# Notebook: a nanobody against an HTH domain-containing protein

The target is a DNA binding HTH domain-containing protein from Hyphomicrobiales.

Target sequence: MTEPQPDQAALDQLVGLPIAEVERDLILATLRETGGNRTHAAAILGVAIRTLRNKIGAYAAEGHDVPEPPSSFVA

Starting nanobody, numbered straight along the chain: QVQLVESGGGVVQTGDSLMLSCTVSGHTFSTSAMGWFRQTPRKQREFVAAINSSGGRTIYGNSVKGRFTVSRDNAKNMVYLRMNSLKPEDTAVYFCAVHHLSIVLFVGEEEVRYWGQGTQVTVSS

Predicted complex (target, then binder):
């Protein structure tokens, strides 16, 4: 008998969790993958940028690790 | 300034048990998953175990399943690794890790936000 594959183990970690907890970690993980780019993350997730900004603001207030926006230099 | 301090490493014999501890300061411990990695001089750092922020879900590397147990005490800001049935191939520097996220979905080093200094575990034949 073999152990479950990594993707099955990851799915098992989601089963039974509150959907809001899963949503939060998905949003934060996507935001990290975009280097903190809120516009890009919103496009990937299929949500309005205003909705995303409101959610990540709440996550920061709760003490979660919210990626910083990309460093930019605009004159 | 986040600090992770591992303790409990040492020299033991094959078949022995050992418990590693990690104390986290300067961070909101209860919002992060925590984990353990290990490294030998000739191999890349290997995932050992991780536990989600609530302590209810764990994942283990294939080489340690059934022998190692990860746990946490959020009130004390501590994470533990109990290692049973130790083998010479478990000899490594063990690193405590704070993850970016609260759920453990992936086990690569890129999931780690902060690393500890490491503690040596040596298992003699």
């Amino acid at each position: 008998m073999t152990e479950p594959q990594p993707d099955q183990a990851a799915l098992d970690q989601l089963v039974g969790l509150p959907i809001a907890e899963v949503e939060r970690d998905l949003i934060l993980a996507t935001l990290r993958e975009t280097g903190g780019n809120r516009t890009h993350a919103a496009a990937i997730l299929g949500v309005a940028i205003r909705t995303l900004r409101n959610k990540i603001g709440a996550y920061a207030a709760e003490g979660h690790d919210v990626p910083e926006p990309p460093s930019s230099f605009v004159a | 300034q986040v600090q992770l301090v591992e303790s409990g490493g040492g020299v033991v014999q094959t078949g022995d048990s050992l418990m590693l501890s990690c104390t986290v300061s300067g961070h909101t411990f209860s919002t992060s998953a925590m984990g353990w990695f290990r490294q030998t001089p000739r191999k890349q750092r290997e995932f050992v175990a991780a536990i989600n922020s609530s302590g209810g879900r764990t994942i283990y590397g294939n080489s340690v399943k059934g022998r190692f147990t990860v746990s946490r005490d959020n009130a004390k800001n501590m994470v533990y690794l109990r290692m049973n049935s130790l083998k010479p191939e478990d000899t490594a520097v063990y690193f405590c890790a704070v993850h970016h996220l609260s759920i453990v979905l992936f086990v690569g080093e890129e999931e780690v936000r902060y690393w500890g200094q490491g503690t040596q575990v040596t298992v003699s034949s």

Where these notes speak of stronger or weaker binding, they report a computer model's prediction; the structures are modelled too, and nothing here has been measured.

## CDR1 at Gly63 and His64

The first design puts tyrosine in place of Thr31, in the binder's CDR1 loop. The predicted verdict on this mutation is reduced binding, so the starting design remains the working design. Thr31 hydrogen-bonds through its side chain to the backbone of the target's Gly63 and rests against Gly63 and His64. The model cannot place Tyr31 reliably. Tyrosine is much larger than threonine, and its bulk may not suit this spot.

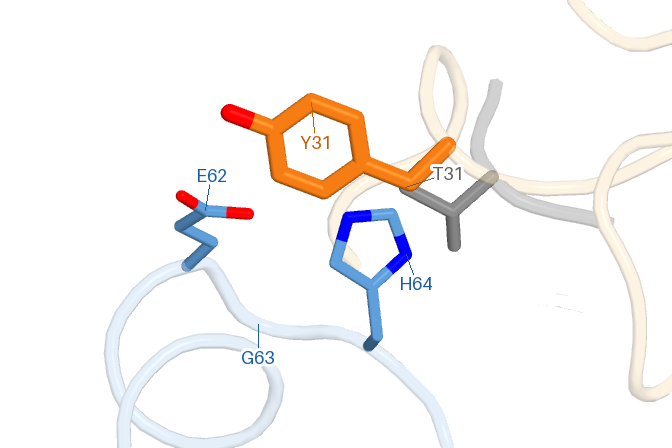
Close-up of tyrosine in place of Thr31, with the old side chain in gray, the new one in orange and the target's Glu62, Gly63 and His64 in blue. Throughout, dashed lines are the polar contacts of just the one model drawn; the discussion ignores those that don't recur across predictions.

The next design tries serine in place of Thr31. Bearing this substitution, the binder is predicted to bind the target less strongly, and the working design stands. Serine keeps a hydroxyl group but lacks threonine's methyl, so it probably offers less to pack against the target's Gly63 and His64. Its own position is uncertain in the model, so no replacement contacts can be read.

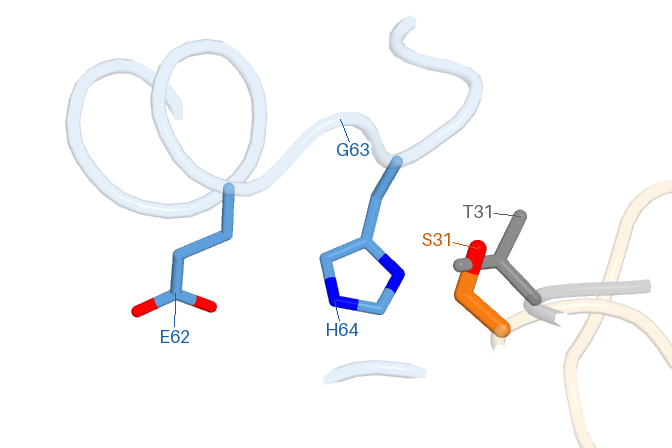
Close-up of serine in place of Thr31, with the target's Glu62, Gly63 and His64 drawn.

## CDR2 along the Asp12–Leu17 stretch

This design has lysine in place of Arg57, in CDR2. Logged outcome: binder likely tighter than the working design, so Lys57 is carried forward. The arginine side chain hydrogen-bonds to the backbone of the target's Gln13 and Val15 and packs on Leu17. Lysine bonds to the backbone of Asp12 and Val15 instead, and packs on both Gln13 and Leu17. Elsewhere, the binder's Leu105 now also touches the target's Ala10. Lysine keeps the positive charge, and the added packing may help.

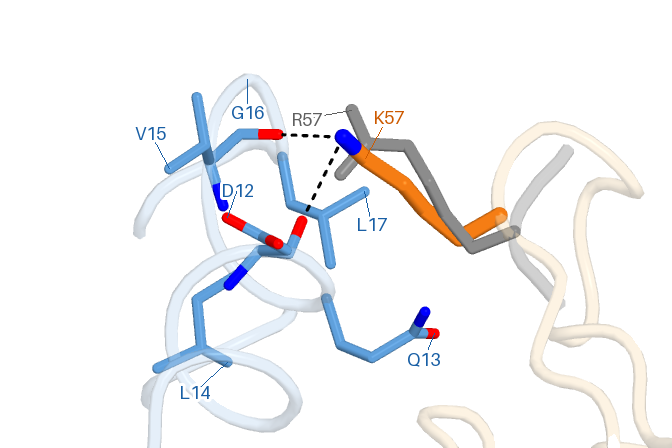
Close-up of lysine in place of Arg57, with the target's Asp12, Gln13, Leu14, Val15, Gly16 and Leu17 drawn.

## CDR3 from His100 to Ser102

Here proline takes the place of Leu101, in the long CDR3 loop. The predicted verdict is strongly reduced binding, and the mutation is dropped. Leu101 packs on the target's Asp25, Leu28 and Ala29. Proline is smaller and stiffens the backbone, which probably costs some of that greasy contact. The model settles on no dependable position for Pro101.

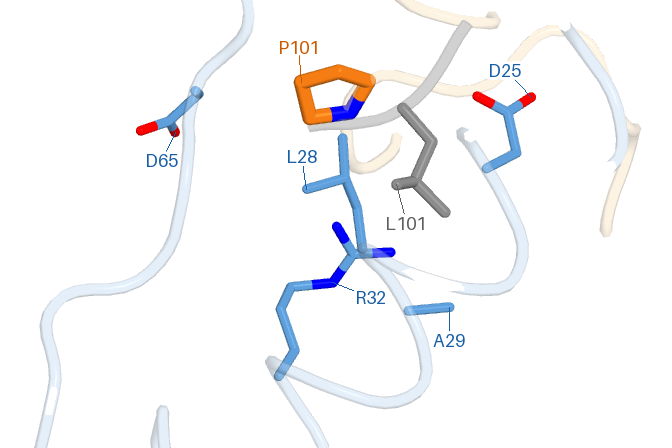
Close-up of proline in place of Leu101, with the target's Asp25, Leu28, Ala29, Arg32 and Asp65 drawn.

Next comes glycine in place of His100. With this substitution, the binder is expected to bind the target far less strongly, and the working design is kept. His100 packs on the target's Arg32 and hydrogen-bonds to Asp65. Glycine has no side chain with which to do either, the likely reason for the loss. The placement of Gly100 itself is in doubt.

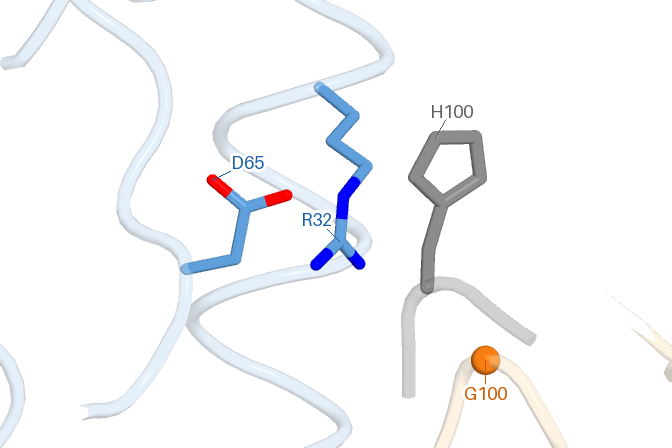
Close-up of glycine in place of His100, with the target's Arg32 and Asp65 drawn.

The neighboring position gets arginine in place of Ser102. Logged outcome: binder likely much looser than the working design, which does not change. The serine side chain hydrogen-bonds to the target's Arg24 and Asp25, and the serine backbone makes a further bond to Asp25. Arginine is far larger, and there may be no room for it here. Its modelled position is too uncertain to show what it touches.

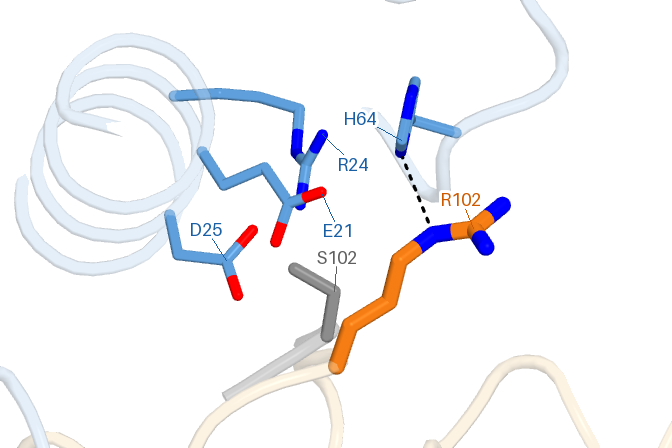
Close-up of arginine in place of Ser102, with the target's Glu21, Arg24, Asp25 and His64 drawn.

## CDR1 at position 27

This design carries methionine in place of His27, in CDR1. The predicted verdict is improved binding, and Met27 joins Lys57 in the working design. Neither the histidine nor the methionine has a lasting contact with the target. The one listed change elsewhere is a loss: the side chain of the binder's Ser102 no longer hydrogen-bonds to the target's Asp25. The contacts therefore don't explain the gain.

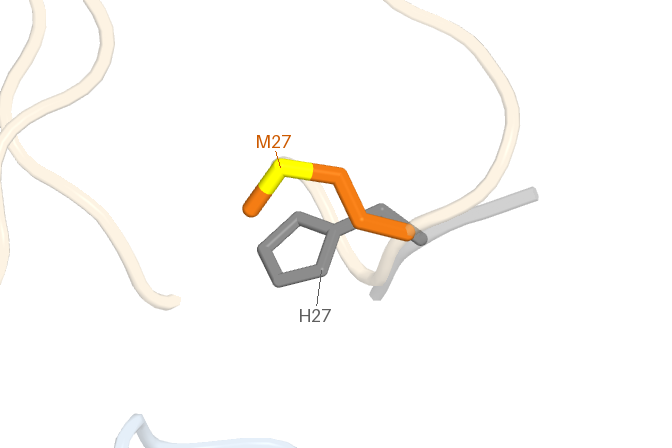
Close-up of methionine in place of His27, with no target residue near enough to be drawn.

## CDR3 from His100 to Arg113

Glutamine in place of Leu105 is the next mutation. Bearing it, the binder is predicted to bind the target much less strongly, so Leu105 stays. Leu105 packs on the target's Ala10 and Leu14, two nonpolar residues. Glutamine is about as long but polar, likely a poor match for them. No trustworthy position emerges for Gln105.

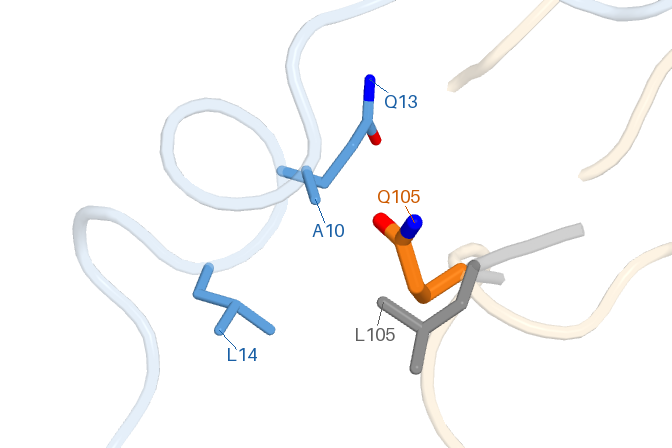
Close-up of glutamine in place of Leu105, with the target's Ala10, Gln13 and Leu14 drawn.

The same position is then given histidine in place of Leu105. Logged outcome: binder likely on par with the working design, and the mutation is not carried forward. His105 gives up Ala10 and Leu14 but packs on the target's Asp25 and hydrogen-bonds to it. Meanwhile, the salt bridge between the binder's Glu111 and the target's Arg32 disappears. The new polar partner may make up for the lost nonpolar packing.

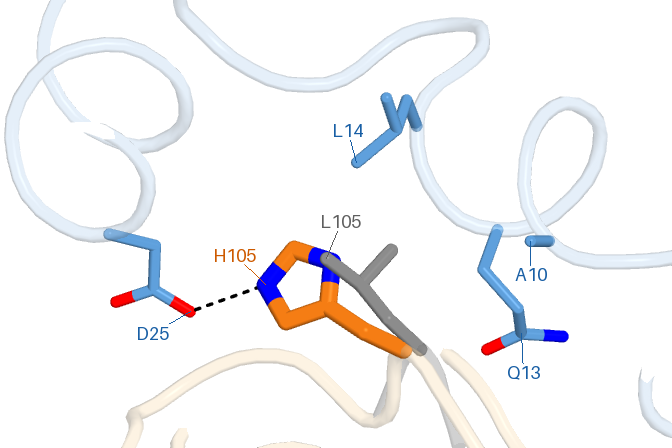
Close-up of histidine in place of Leu105, with the target's Ala10, Gln13, Leu14 and Asp25 drawn.

Back at position 100, this design has glutamate in place of His100. The predicted verdict is severely reduced binding, and His100 is retained. The histidine packs on the target's Arg32 and hydrogen-bonds to Asp65. Glutamate brings a negative charge close to the negative Asp65, and repulsion is a likely cost, even with Arg32 nearby. The model is unsure where Glu100 sits.

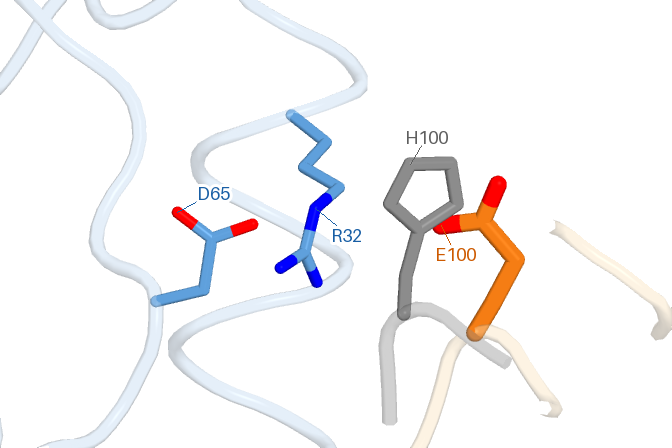
Close-up of glutamate in place of His100, with the target's Arg32 and Asp65 drawn.

Further along CDR3, isoleucine goes in place of Phe106. With this substitution, the binder is predicted to bind the target with unchanged strength, and the working design keeps its phenylalanine. Neither side chain holds a steady contact with the target. The backbone of the binder's Glu110 gains a hydrogen bond to the target's Arg32, with no predicted benefit overall. Both residues are hydrophobic, which may be why the swap is tolerated.

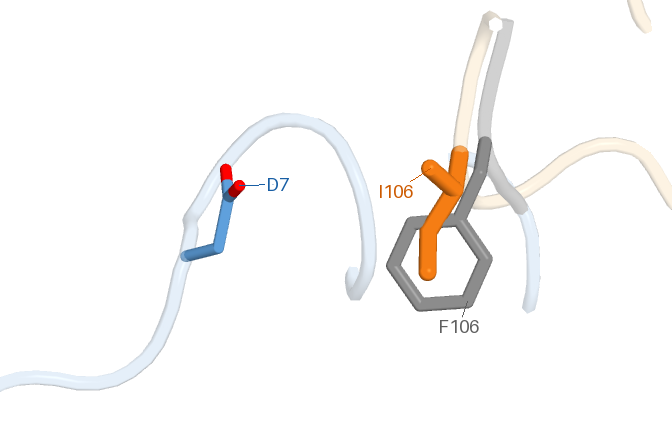
Close-up of isoleucine in place of Phe106, with the target's Asp7 drawn.

The next design places asparagine in place of Ile103. Logged outcome: binder likely far looser than the working design, which is left alone. Ile103 packs on the target's Leu14, Leu17, Glu21, Val22 and Asp25, and its backbone hydrogen-bonds to Asp25. Asparagine is polar and probably fits badly among the leucines and valine. Its placement cannot be relied on.

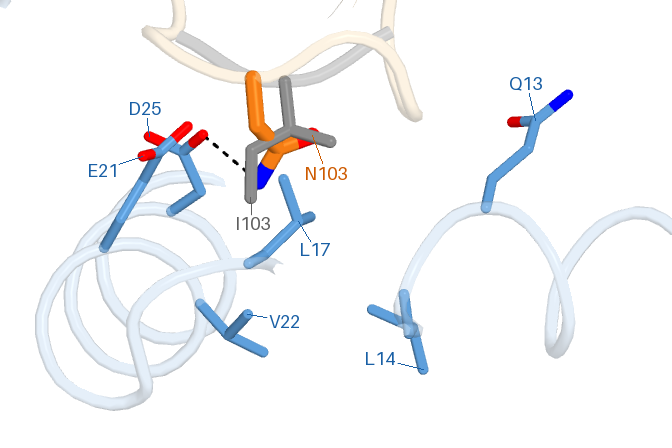
Close-up of asparagine in place of Ile103, with the target's Gln13, Leu14, Leu17, Glu21, Val22 and Asp25 drawn.

At the far end of the loop, glycine stands in place of Arg113. The predicted verdict is heavily reduced binding, and the arginine remains. Arg113 packs on the target's Asp65 and forms a salt bridge with it. Glycine has neither the charge nor the side chain to replace that pairing, a plausible cause of the drop. Gly113 has no well-defined position in the model.

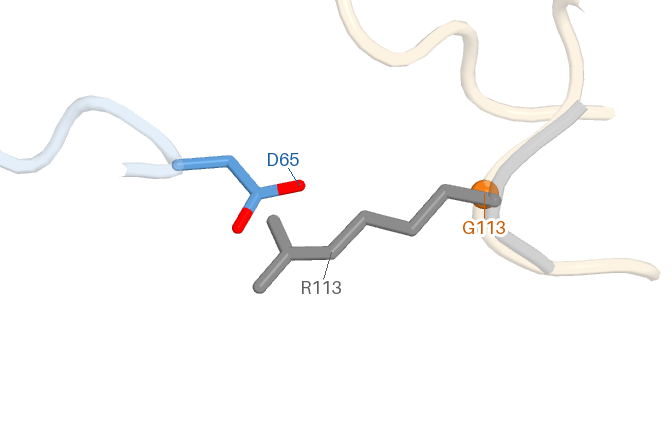
Close-up of glycine in place of Arg113, with the target's Asp65 drawn.

Position 102 is tried again, with tyrosine in place of Ser102. Bearing this mutation, the binder is expected to bind the target much less strongly, and the working design holds. In that design, Ser102 meets the target only through a backbone hydrogen bond to Asp25. Tyrosine, like arginine before it, is much bulkier than serine, and size may again be the trouble. Where Tyr102 settles is unclear.

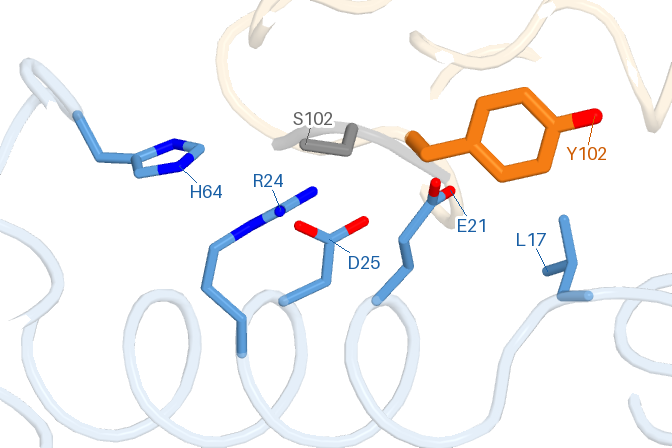
Close-up of tyrosine in place of Ser102, with the target's Leu17, Glu21, Arg24, Asp25 and His64 drawn.

This design has histidine in place of Phe106. Logged outcome: binder likely looser than the working design, so Phe106 stays. Neither residue keeps a steady target contact, but its surroundings shift. The binder's Lys57 trades a bond to the backbone of the target's Val15 for one to that of Gln13. Val104 gains packing and a backbone hydrogen bond at Asp25, while Thr58 loses its bond to Gln13 and Ile103 its packing on Leu14. Histidine is more polar than phenylalanine or isoleucine, which may count against it.

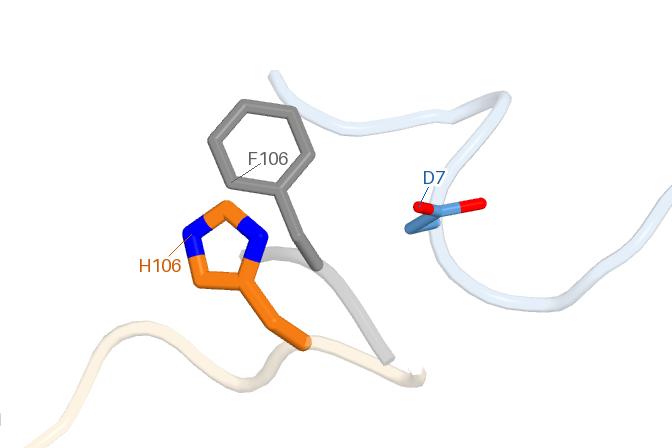
Close-up of histidine in place of Phe106, with the target's Asp7 drawn.

## CDR1 at His64

Position 31 now receives valine in place of Thr31. The predicted verdict is improved binding, and Val31 enters the working design beside Met27 and Lys57. The threonine's hydrogen bond to the backbone of the target's Gly63 is gone, as is its packing there; valine packs on His64 alone. Valine is close to threonine in size but nonpolar, and that may suit this contact better.

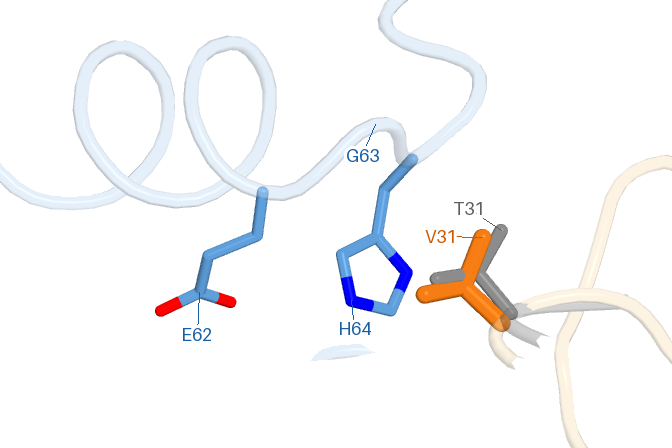
Close-up of valine in place of Thr31, with the target's Glu62, Gly63 and His64 drawn.

## CDR3 at Asp65

Glutamate in place of Arg113 reverses the charge at this position. With this substitution, the binder is predicted to bind the target far less strongly, and Arg113 is kept. The arginine's salt bridge with the target's Asp65 cannot form when both residues are negative, and they would be expected to repel. The model offers no reliable pose for Glu113.

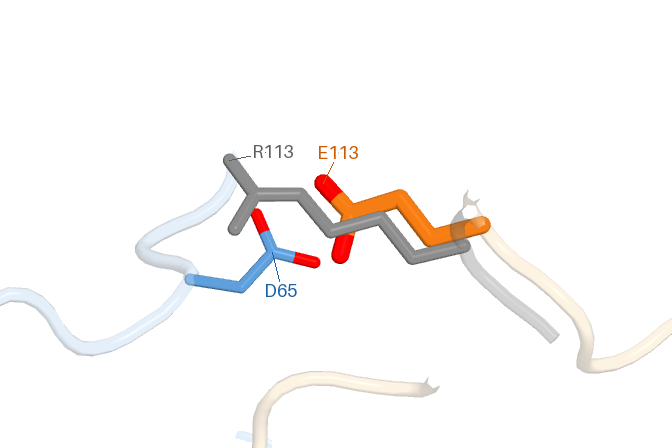
Close-up of glutamate in place of Arg113, laid onto the earlier design's pose, with the target's Asp65 drawn.

## CDR2 at Gln13

This design sets proline in place of Thr58. Logged outcome: binder likely tighter than the working design, so Pro58 is carried forward. Thr58 makes a backbone hydrogen bond to the target's Gln13; Pro58 has no steady contact. The backbones of the binder's Lys57 and Val104 each gain a hydrogen bond to Gln13, which may more than cover the loss.

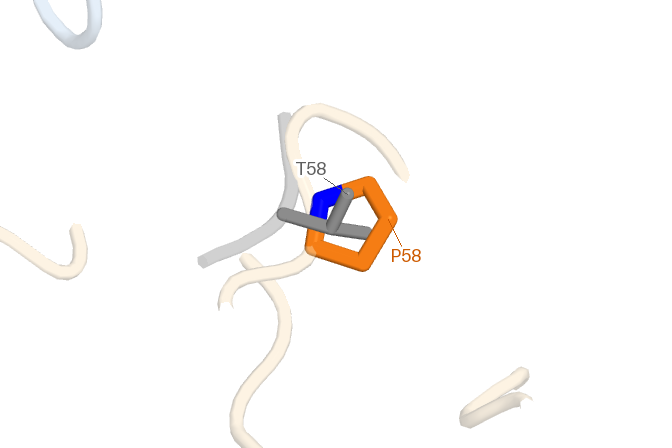
Close-up of proline in place of Thr58, with no target residue near enough to be drawn.

The best design overall is thus the one carrying Met27, Val31, Lys57 and Pro58, predicted to bind far more strongly than the starting nanobody.

Final sequence: QVQLVESGGGVVQTGDSLMLSCTVSGMTFSVSAMGWFRQTPRKQREFVAAINSSGGKPIYGNSVKGRFTVSRDNAKNMVYLRMNSLKPEDTAVYFCAVHHLSIVLFVGEEEVRYWGQGTQVTVSS

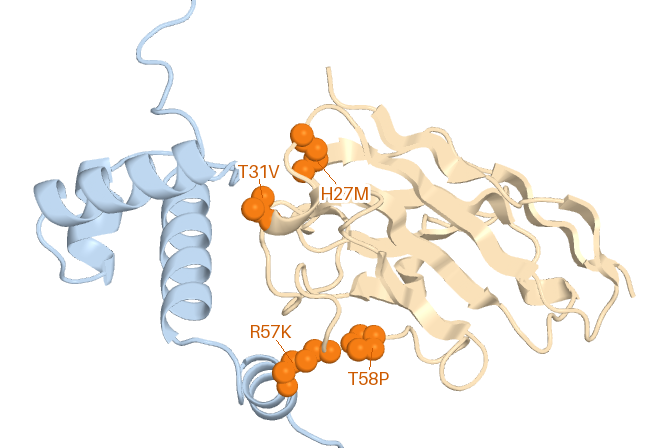
The whole final complex, with the target in pale blue, the binder in pale orange and the side chains that differ from the start shown as orange spheres.

## What this target wants from a binder

The predictions favor a CDR3 that lays nonpolar side chains against the target's helices and places polar or charged ones near Asp65. Ile103 sits among Leu14, Leu17 and Val22, and Leu101 reaches Leu28; the single replacement tried at each is predicted to be very costly. Leu105 suits Ala10 and Leu14. Glutamine does badly there, though histidine holds even by turning to Asp25.

Near Asp65, the predictions favor a positive charge at position 113 and histidine at 100. Glycine and glutamate both fail at each position, so avoid losing the side chain or making it negative. Keep position 102 small, since arginine and tyrosine both fare very poorly.

In CDR2, lysine at 57 is favored over arginine along Asp12 to Leu17. In CDR1, a compact nonpolar valine at 31 does better than threonine, while serine and tyrosine, tried in an earlier background, do worse; the hydrogen bond to Gly63 appears dispensable.

Some lessons lie outside direct contact. Position 106 tolerates isoleucine but not histidine, which hints at a hydrophobic preference. Methionine at 27 and proline at 58 are each predicted to help without touching the target steadily, and for methionine the contacts offer no reason.